# Fitting a nanobody to a Streptomyces acyl carrier protein

How do you grip a surface that is both greasy and charged? This site on a Streptomyces acyl carrier protein mixes leucines with arginines and a glutamate along its helices, beside a loop containing glycine and proline. A binder has to cover the nonpolar parts without burying a charge that has no partner.

Target sequence: MTLVPAATATAPRRPRQSAGLPAPAVLRAMPTDLRVHTLEACLRRELQLRLRVPPAHRVSGDRPLRRQGVHPLLALQLKRALEHALDVAVPADLLCEGTLGEVAETLAAGLGGGPEVHEGGSP

Starting nanobody (VHH): QVQLQESGGGLVQPGGSLRLSCAASGDIFGIVLMGWYRQAPGHQRELVAVKPDDGPAGYTESVKGRFTISRDNARKMVYLQMNSLKPEDTAVYYCNAFEISLSGGVIKHRDYWGQGTQVTVSS

The predicted pose of the binder on its target:
Amino acid sequence: MTLVPAATATAPRRPRQSAGLPAPAVLRAMPTDLRVHTLEACLRRELQLRLRVPPAHRVSGDRPLRRQGVHPLLALQLKRALEHALDVAVPADLLCEGTLGEVAETLAAGLGGGPEVHEGGSP
Amino acid sequence: QVQLQESGGGLVQPGGSLRLSCAASGDIFGIVLMGWYRQAPGHQRELVAVKPDDGPAGYTESVKGRFTISRDNARKMVYLQMNSLKPEDTAVYYCNAFEISLSGGVIKHRDYWGQGTQVTVSS
Repeated sequence: MTLVPAATATAPRRPRQSAGLPAPAVLRAMPTDLRVHTLEACLRRELQLRLRVPPAHRVSGDRPLRRQGVHPLLALQLKRALEHALDVAVPADLLCEGTLGEVAETLAAGLGGGPEVHEGGSP
Repeated sequence: QVQLQESGGGLVQPGGSLRLSCAASGDIFGIVLMGWYRQAPGHQRELVAVKPDDGPAGYTESVKGRFTISRDNARKMVYLQMNSLKPEDTAVYYCNAFEISLSGGVIKHRDYWGQGTQVTVSS
């Protein structure tokens, strides 16, 4: 039993989650473009649930989040959740005035670590 | 709740192929991201391939062009087709799924891992 997830799942396999994102180590192991797309996909799903967006509709990646229902209170809640989950600073103004794509780019950049996952995959 | 079970690992010669399967049981509706990871002795776990629910698949650089991830939602299966295998691909391979779902008015975030399947590539 090495460093596999099964060994760390002795507790109720409770997911680490206040923000609905994969663990930082998982994200850092991704190539940069995939990291951004993955963050965008996860954030889109989280926002669509929080905003109660119908399944036939999607949160746009290209429009300001405030025009899609992310008002200052929700932006502050998301800021706290994201910063706790990823240990990456994210401005509340970005979470309201920016786009989903811009948020994903900012989080991906703030995570640091090497997308040089050719072998070993370590940062 | 989702459970993941890998199969298809084994011993193969360099240049050979294997197809790993990951069977998911339970409600997969909320799964936003599925992927394959691997861990060799003495190394940290690393990403191999990942497939967002609504985006392109991505691969770590060392496997691009050789490995293909695919999903069959009707059968609740995820596959990793591994071609042109090299000794450096020797590792335990893990299936992973990340859930973002709404249940009883609460957004839940869960990370599921299988127990792993060994792939050994040697002459």

All structures and binding outcomes here come from computer prediction, and none from an assay. Numbering runs sequentially along each chain, with no antibody scheme. Each mutant is made from, and compared with, the running best, initially the starting nanobody.

## Mutant 1

The replacement is F to R at position 98, in CDR3. The phenylalanine lies against the target's loop residues G20, L21 and P22 and helical C42. This mutant underperforms in silico by a wide margin, and the model cannot place it reliably. A charged side chain is probably a poor substitute for a ring on such a nonpolar patch.

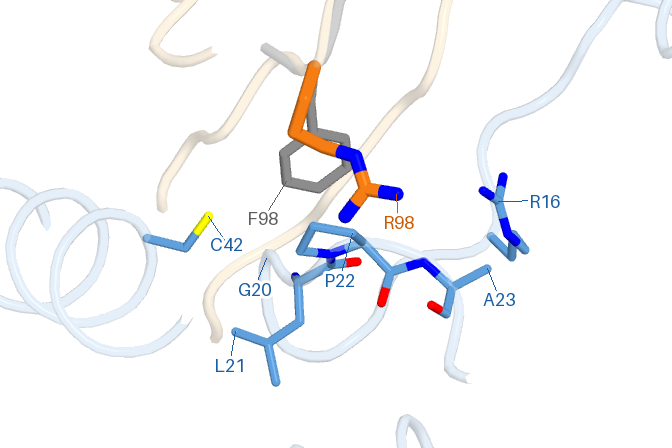
F to R at position 98, overlaid near target G20, L21, P22 and C42, with the old side chain gray, the new one orange and target residues blue. The close-ups each come from a single predicted structure, whose polar contacts are dashed; the text goes by what most predictions agree on, which may be fewer bonds.

## Mutant 2

This one combines D to E at position 54, I to V at position 100 and R to P at position 110. In CDR2, D54 forms a salt bridge with target R58. In CDR3, I100 contacts target G20, C42 and R45, with a backbone hydrogen bond to R45, while R110 has no lasting partner.

The mutant is predicted to bind far worse and has no dependable pose. Valine may cover too little, or proline may distort CDR3, but the effects cannot be separated.

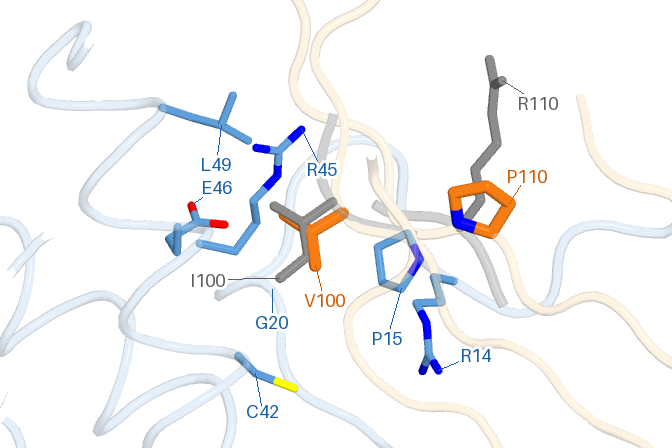
I to V at position 100 and R to P at position 110, with target G20, C42 and R45.

## Mutant 3

Next is L to K at position 33, a CDR1 residue resting on target T38. Predicted binding is far worse, and the binding mode becomes uncertain. Lysine keeps a hydrocarbon stem, but its charged tip is likely costly to shield from water here.

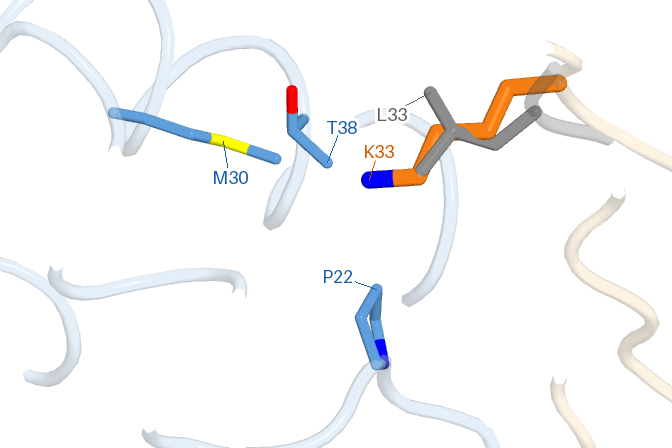
L to K at position 33, overlaid near target P22, M30 and T38.

## Mutant 4

The change is G to V at position 58, in CDR2, where the glycine only grazes target L34. The mutant underperforms badly in silico, with no trustworthy pose. There may be no room for a side chain, or the backbone may need glycine's flexibility.

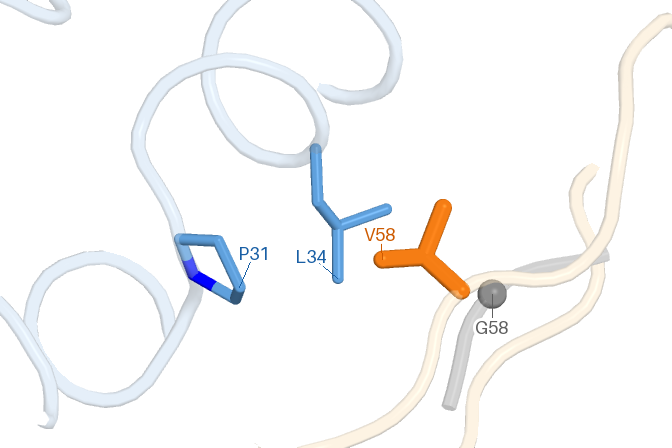
G to V at position 58, beside target P31 and L34.

## Mutant 5

Here CDR3 gets H to L at position 109. The histidine lies along the target loop from Q17 to G20, hydrogen bonding to the G20 backbone and to E46. The mutant is predicted to bind worse.

Leucine retains only G20 and the pose shifts. Binder Y37 leaves target V26, F98 leaves G20, and I107 leaves R50. A flat, polar ring probably suits this loop better than a branched hydrocarbon that cannot hydrogen bond through its side chain.

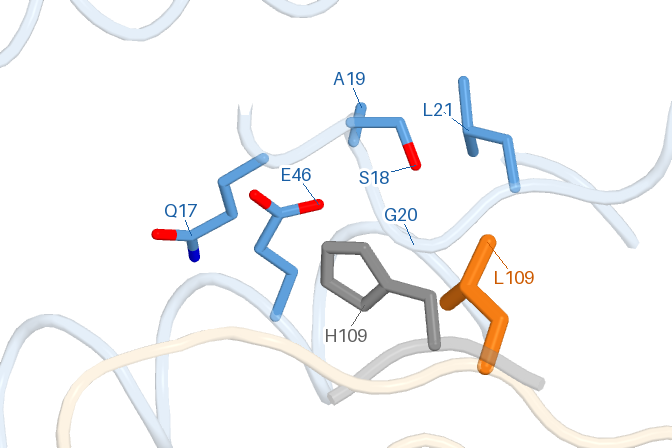
H to L at position 109, with target Q17 to L21 and E46.

## Mutant 6

The replacements are P to S at position 52, P to E at position 56 and L to W at position 102. In CDR2, P52 brushes target T38 and A41, and P56 brushes L34. In CDR3, L102 lightly meets target L49.

The combination underperforms sharply in silico, and its placement is unreliable. Losing the prolines could loosen CDR2, or tryptophan could crowd the helix, though neither is tested alone.

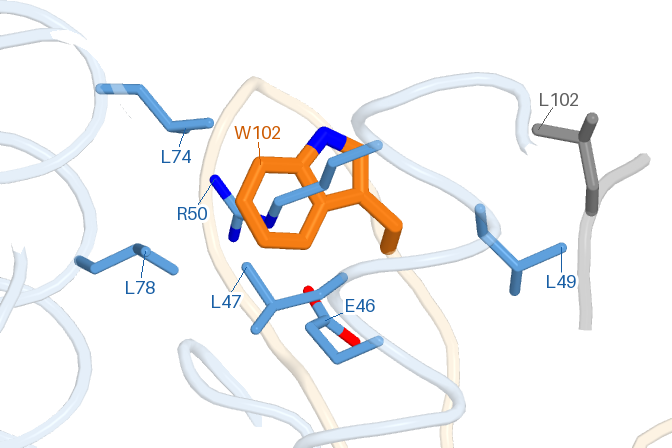
L to W at position 102, overlaid near target E46, L49 and R50.

## Mutant 7

This is F to D at position 98, replacing the ring that covers target G20, L21, P22 and C42. The mutant is predicted to bind far worse, without a credible pose. Since both charges fare poorly, the patch probably needs nonpolar bulk.

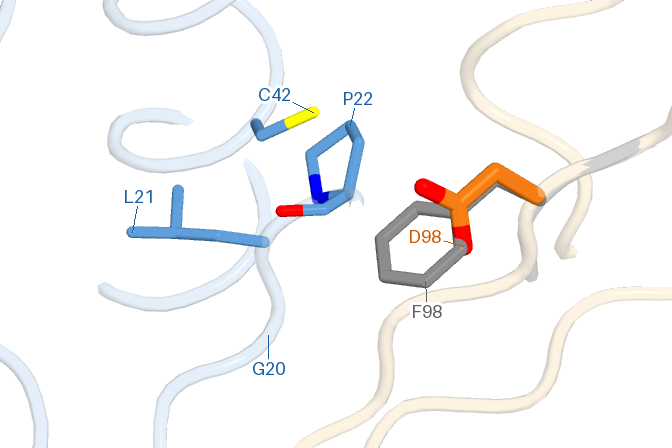
F to D at position 98, overlaid near target G20, L21, P22 and C42.

## Mutant 8

With L to G at position 33, the side chain touching target T38 is removed. The mutant underperforms heavily in silico, and the model finds no convincing complex. Glycine adds no charge, which suggests that leucine's own packing matters.

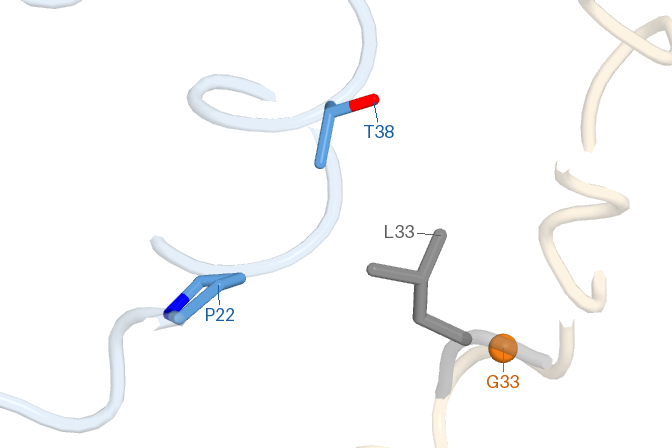
L to G at position 33, overlaid near target P22 and T38.

## Mutant 9

The replacement is R to K at position 110, a CDR3 residue with no persistent target contact. This mutant outperforms the starting design in silico by a wide margin and becomes the running best.

Lysine has no regular partner either, but the pose shifts. Binder L33 gains target C42, and P52 settles against A41. Binder Y37 loses target V26, while H109 loses A19 and its hydrogen bond to E46, so that bond appears dispensable. The benefit seems indirect, and the contacts do not explain how this conservative swap produces it.

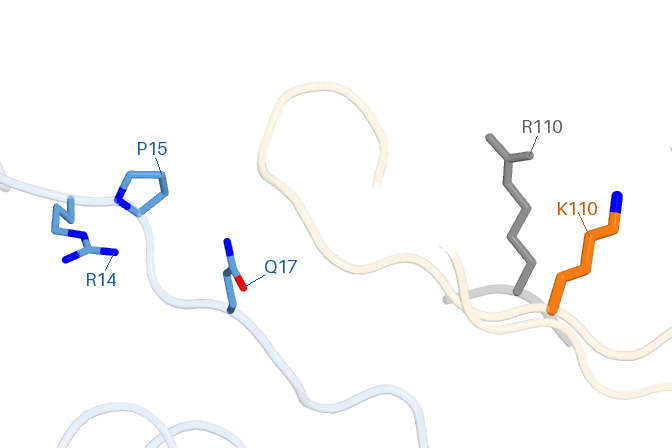
R to K at position 110, near target R14, P15 and Q17.

## Mutant 10

This mutant carries D to G at position 54, K to S at position 108 and K to R at position 110, which restores the original arginine. D54 makes the salt bridge to target R58, while neither lysine consistently touches the target. It is predicted to bind better and takes over as the running best.

None of the new residues holds a target contact, and the pose shifts again. Binder F29 gains target R45, and P52 moves from A41 to L34 and T38. Target R45 loses a hydrogen bond with the binder's G30 backbone and a salt bridge with binder D53. Glycine may let CDR2 settle differently, but no single replacement can take the credit.

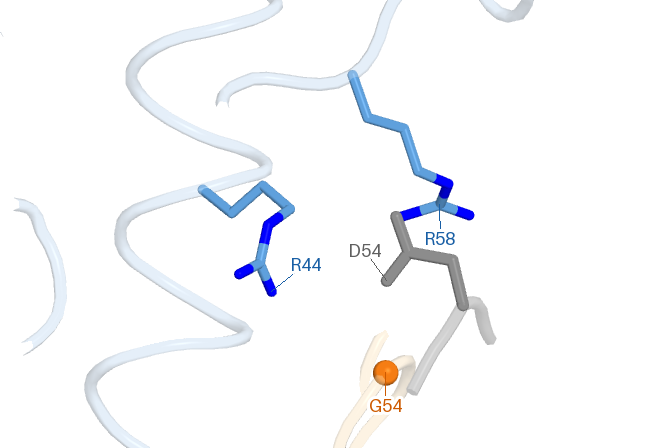
D to G at position 54, near target R44 and R58.

## Mutant 11

Now we have L to W at position 33, I to M at position 107 and D to N at position 111. L33 touches target T38 and C42. In CDR3, I107 lies against target E46, L49 and R50, and D111 has no regular partner.

Predicted binding is far worse, with no reliable placement. Tryptophan may be too large for position 33, although the other replacements could contribute.

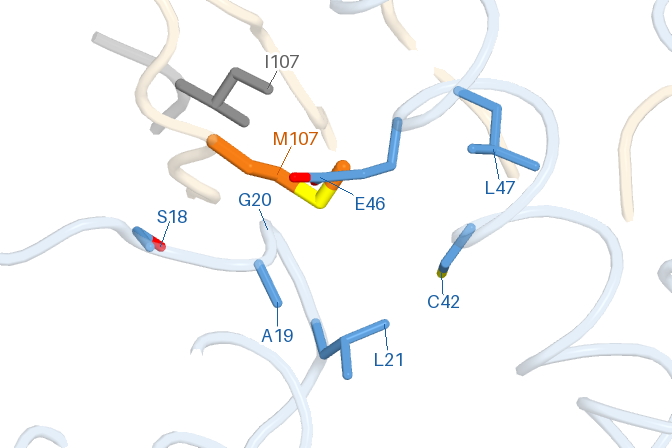
I to M at position 107, overlaid near target G20, C42 and E46.

## Mutant 12

The replacements are F to Y at position 29, F to G at position 98 and D to Y at position 111. F29, in CDR1, rests on target R45, F98 covers G20, L21, P22 and C42, and D111 makes no lasting contact. The mutant underperforms severely in silico.

In the shifted pose, Y29 only skims R45, G98 holds nothing, and Y111 reaches target P22. Losing the ring at 98 is the likeliest cause, given the earlier results there, but it is not isolated.

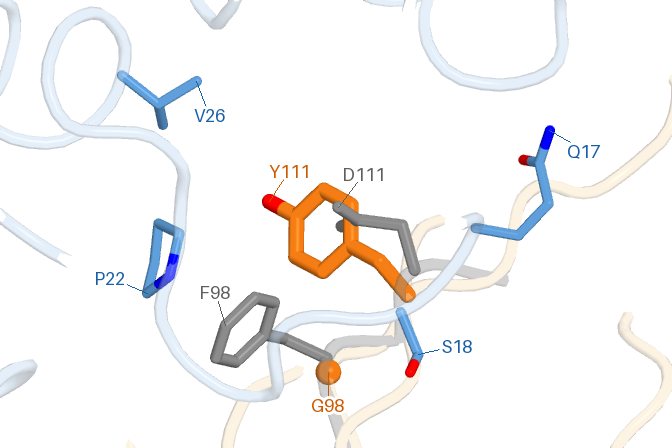
D to Y at position 111 and F to G at position 98, with the old binder overlaid on the new pose near target P22 and V26.

## Mutant 13

This is L to P at position 33, where leucine meets target T38 and C42. The mutant is predicted to bind far worse, and its pose is unresolved. Proline is nonpolar but has less reach and constrains the backbone, so greasiness alone is probably insufficient.

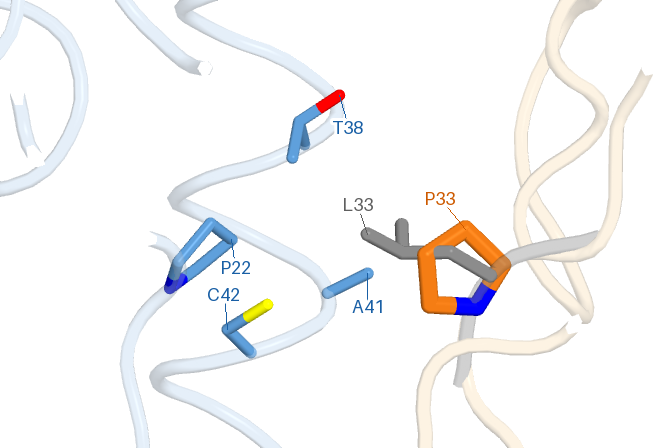
L to P at position 33, overlaid near target T38, A41 and C42.

## Mutant 14

The change is G to L at position 58, at the fringe of target L34. In silico, it underperforms by a large margin. Leucine does contact target D33 and L34, but the nanobody adopts a different pose. As with valine, added bulk or lost flexibility probably disfavors the previous fit.

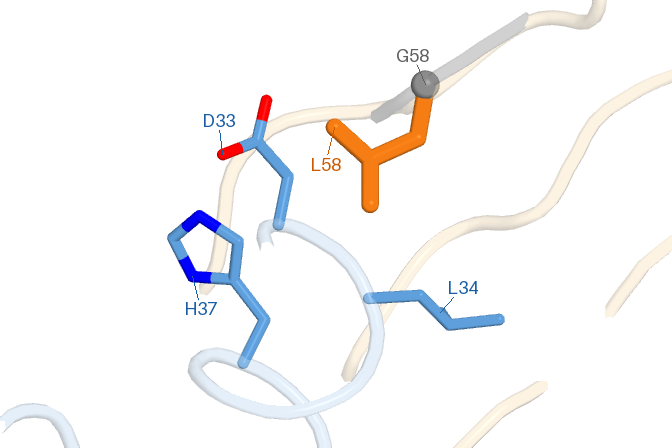
G to L at position 58, with the old binder overlaid on the new pose near target D33, L34 and H37.

## Mutant 15

Next comes R to Y at position 110, where arginine has no stable target partner. The mutant outperforms the running best in silico and replaces it. Tyrosine has no consistent target contact either. An effect on CDR3 shape is possible, but the contacts offer no explanation.

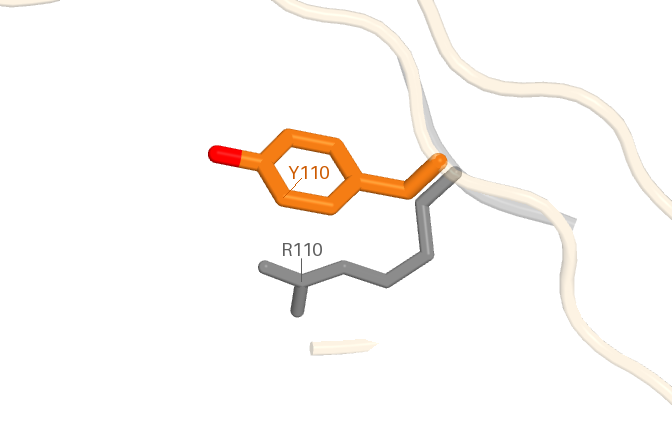
R to Y at position 110, with no target residue close enough to be drawn.

## Mutant 16

The replacement is L to M at position 102, which now sits against target L49. Predicted binding is about the same, so the running best stays. Methionine keeps the L49 contact, suggesting that either similarly sized nonpolar side chain will do.

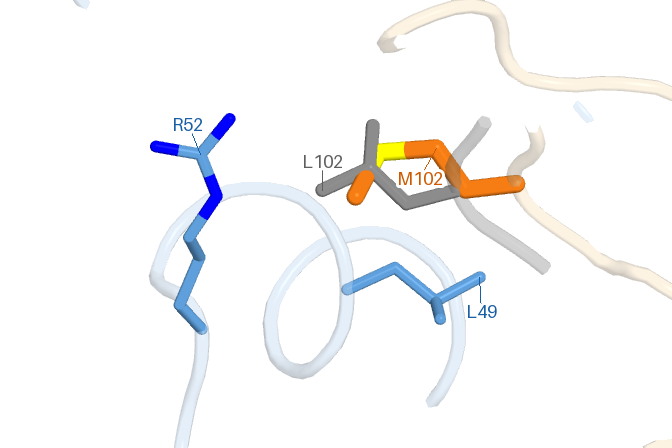
L to M at position 102, near target L49 and R52.

## Mutant 17

This mutant has F to L at position 29, V to R at position 50 and I to P at position 107. F29 contacts target R45 and P55, V50 in CDR2 contacts L34, and I107 spans E46, L49 and R50. It is predicted to bind worse.

Binder L29 loses P55 and hardly reaches R45, and P107 loses target R50. The new arginine touches target M30 and L34. Reduced packing or a charge beside nonpolar residues could each be responsible.

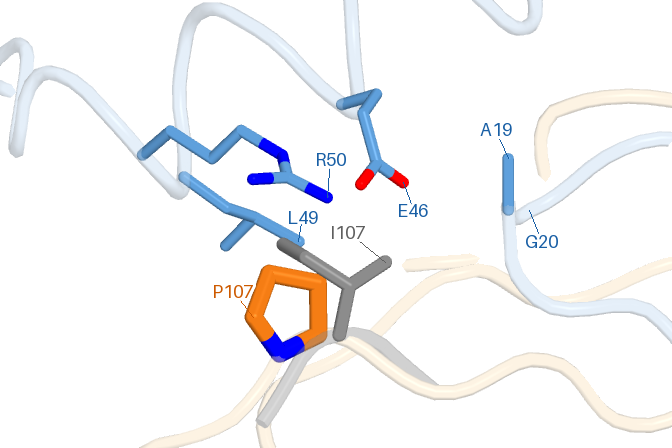
I to P at position 107, near target E46, L49 and R50.

## What this target wants

The overall best is mutant 15, which carries D to G at position 54, K to S at position 108 and R to Y at position 110. It is predicted to bind far better than the start, with a confidently modelled interface.

Final sequence: QVQLQESGGGLVQPGGSLRLSCAASGDIFGIVLMGWYRQAPGHQRELVAVKPDGGPAGYTESVKGRFTISRDNARKMVYLQMNSLKPEDTAVYYCNAFEISLSGGVISHYDYWGQGTQVTVSS

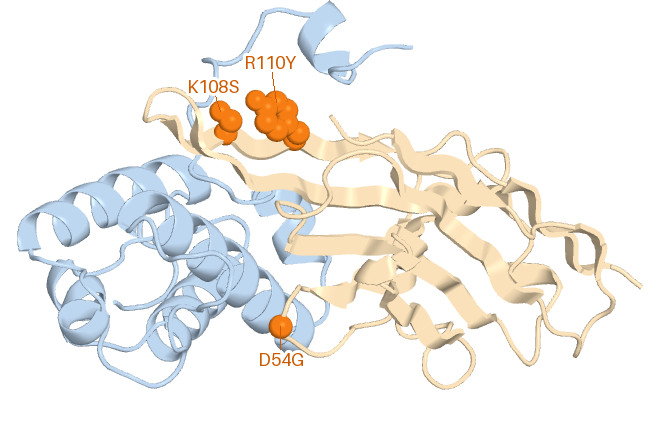
The final complex, with the target pale blue, the binder pale orange and side chains that differ from the start as orange spheres.

The predictions favor a largely nonpolar interface. The clearest preferences are for an aromatic F98 over target G20, L21, P22 and C42, and a medium-sized aliphatic L33 against T38 and C42. They also favor keeping glycine at binder position 58 and histidine at 109, beside target G20.

Other contacts are less directly tested. Binder F29, V32 and I100 surround target R45, while L47, V50, P52 and P56 cover the stretch from target M30 to T38. Binder I107 and either leucine or methionine at 102 meet target L49. Target R58 ends up paired with binder D53, so an acid at 54 appears optional.

The predictions argue against charge at binder position 33 or 98, glycine or proline at 33, and bulky side chains at 58. The gains come with replacements that make no lasting target contact themselves, which favors preserving the nonpolar core while exploring nearby positions such as 110.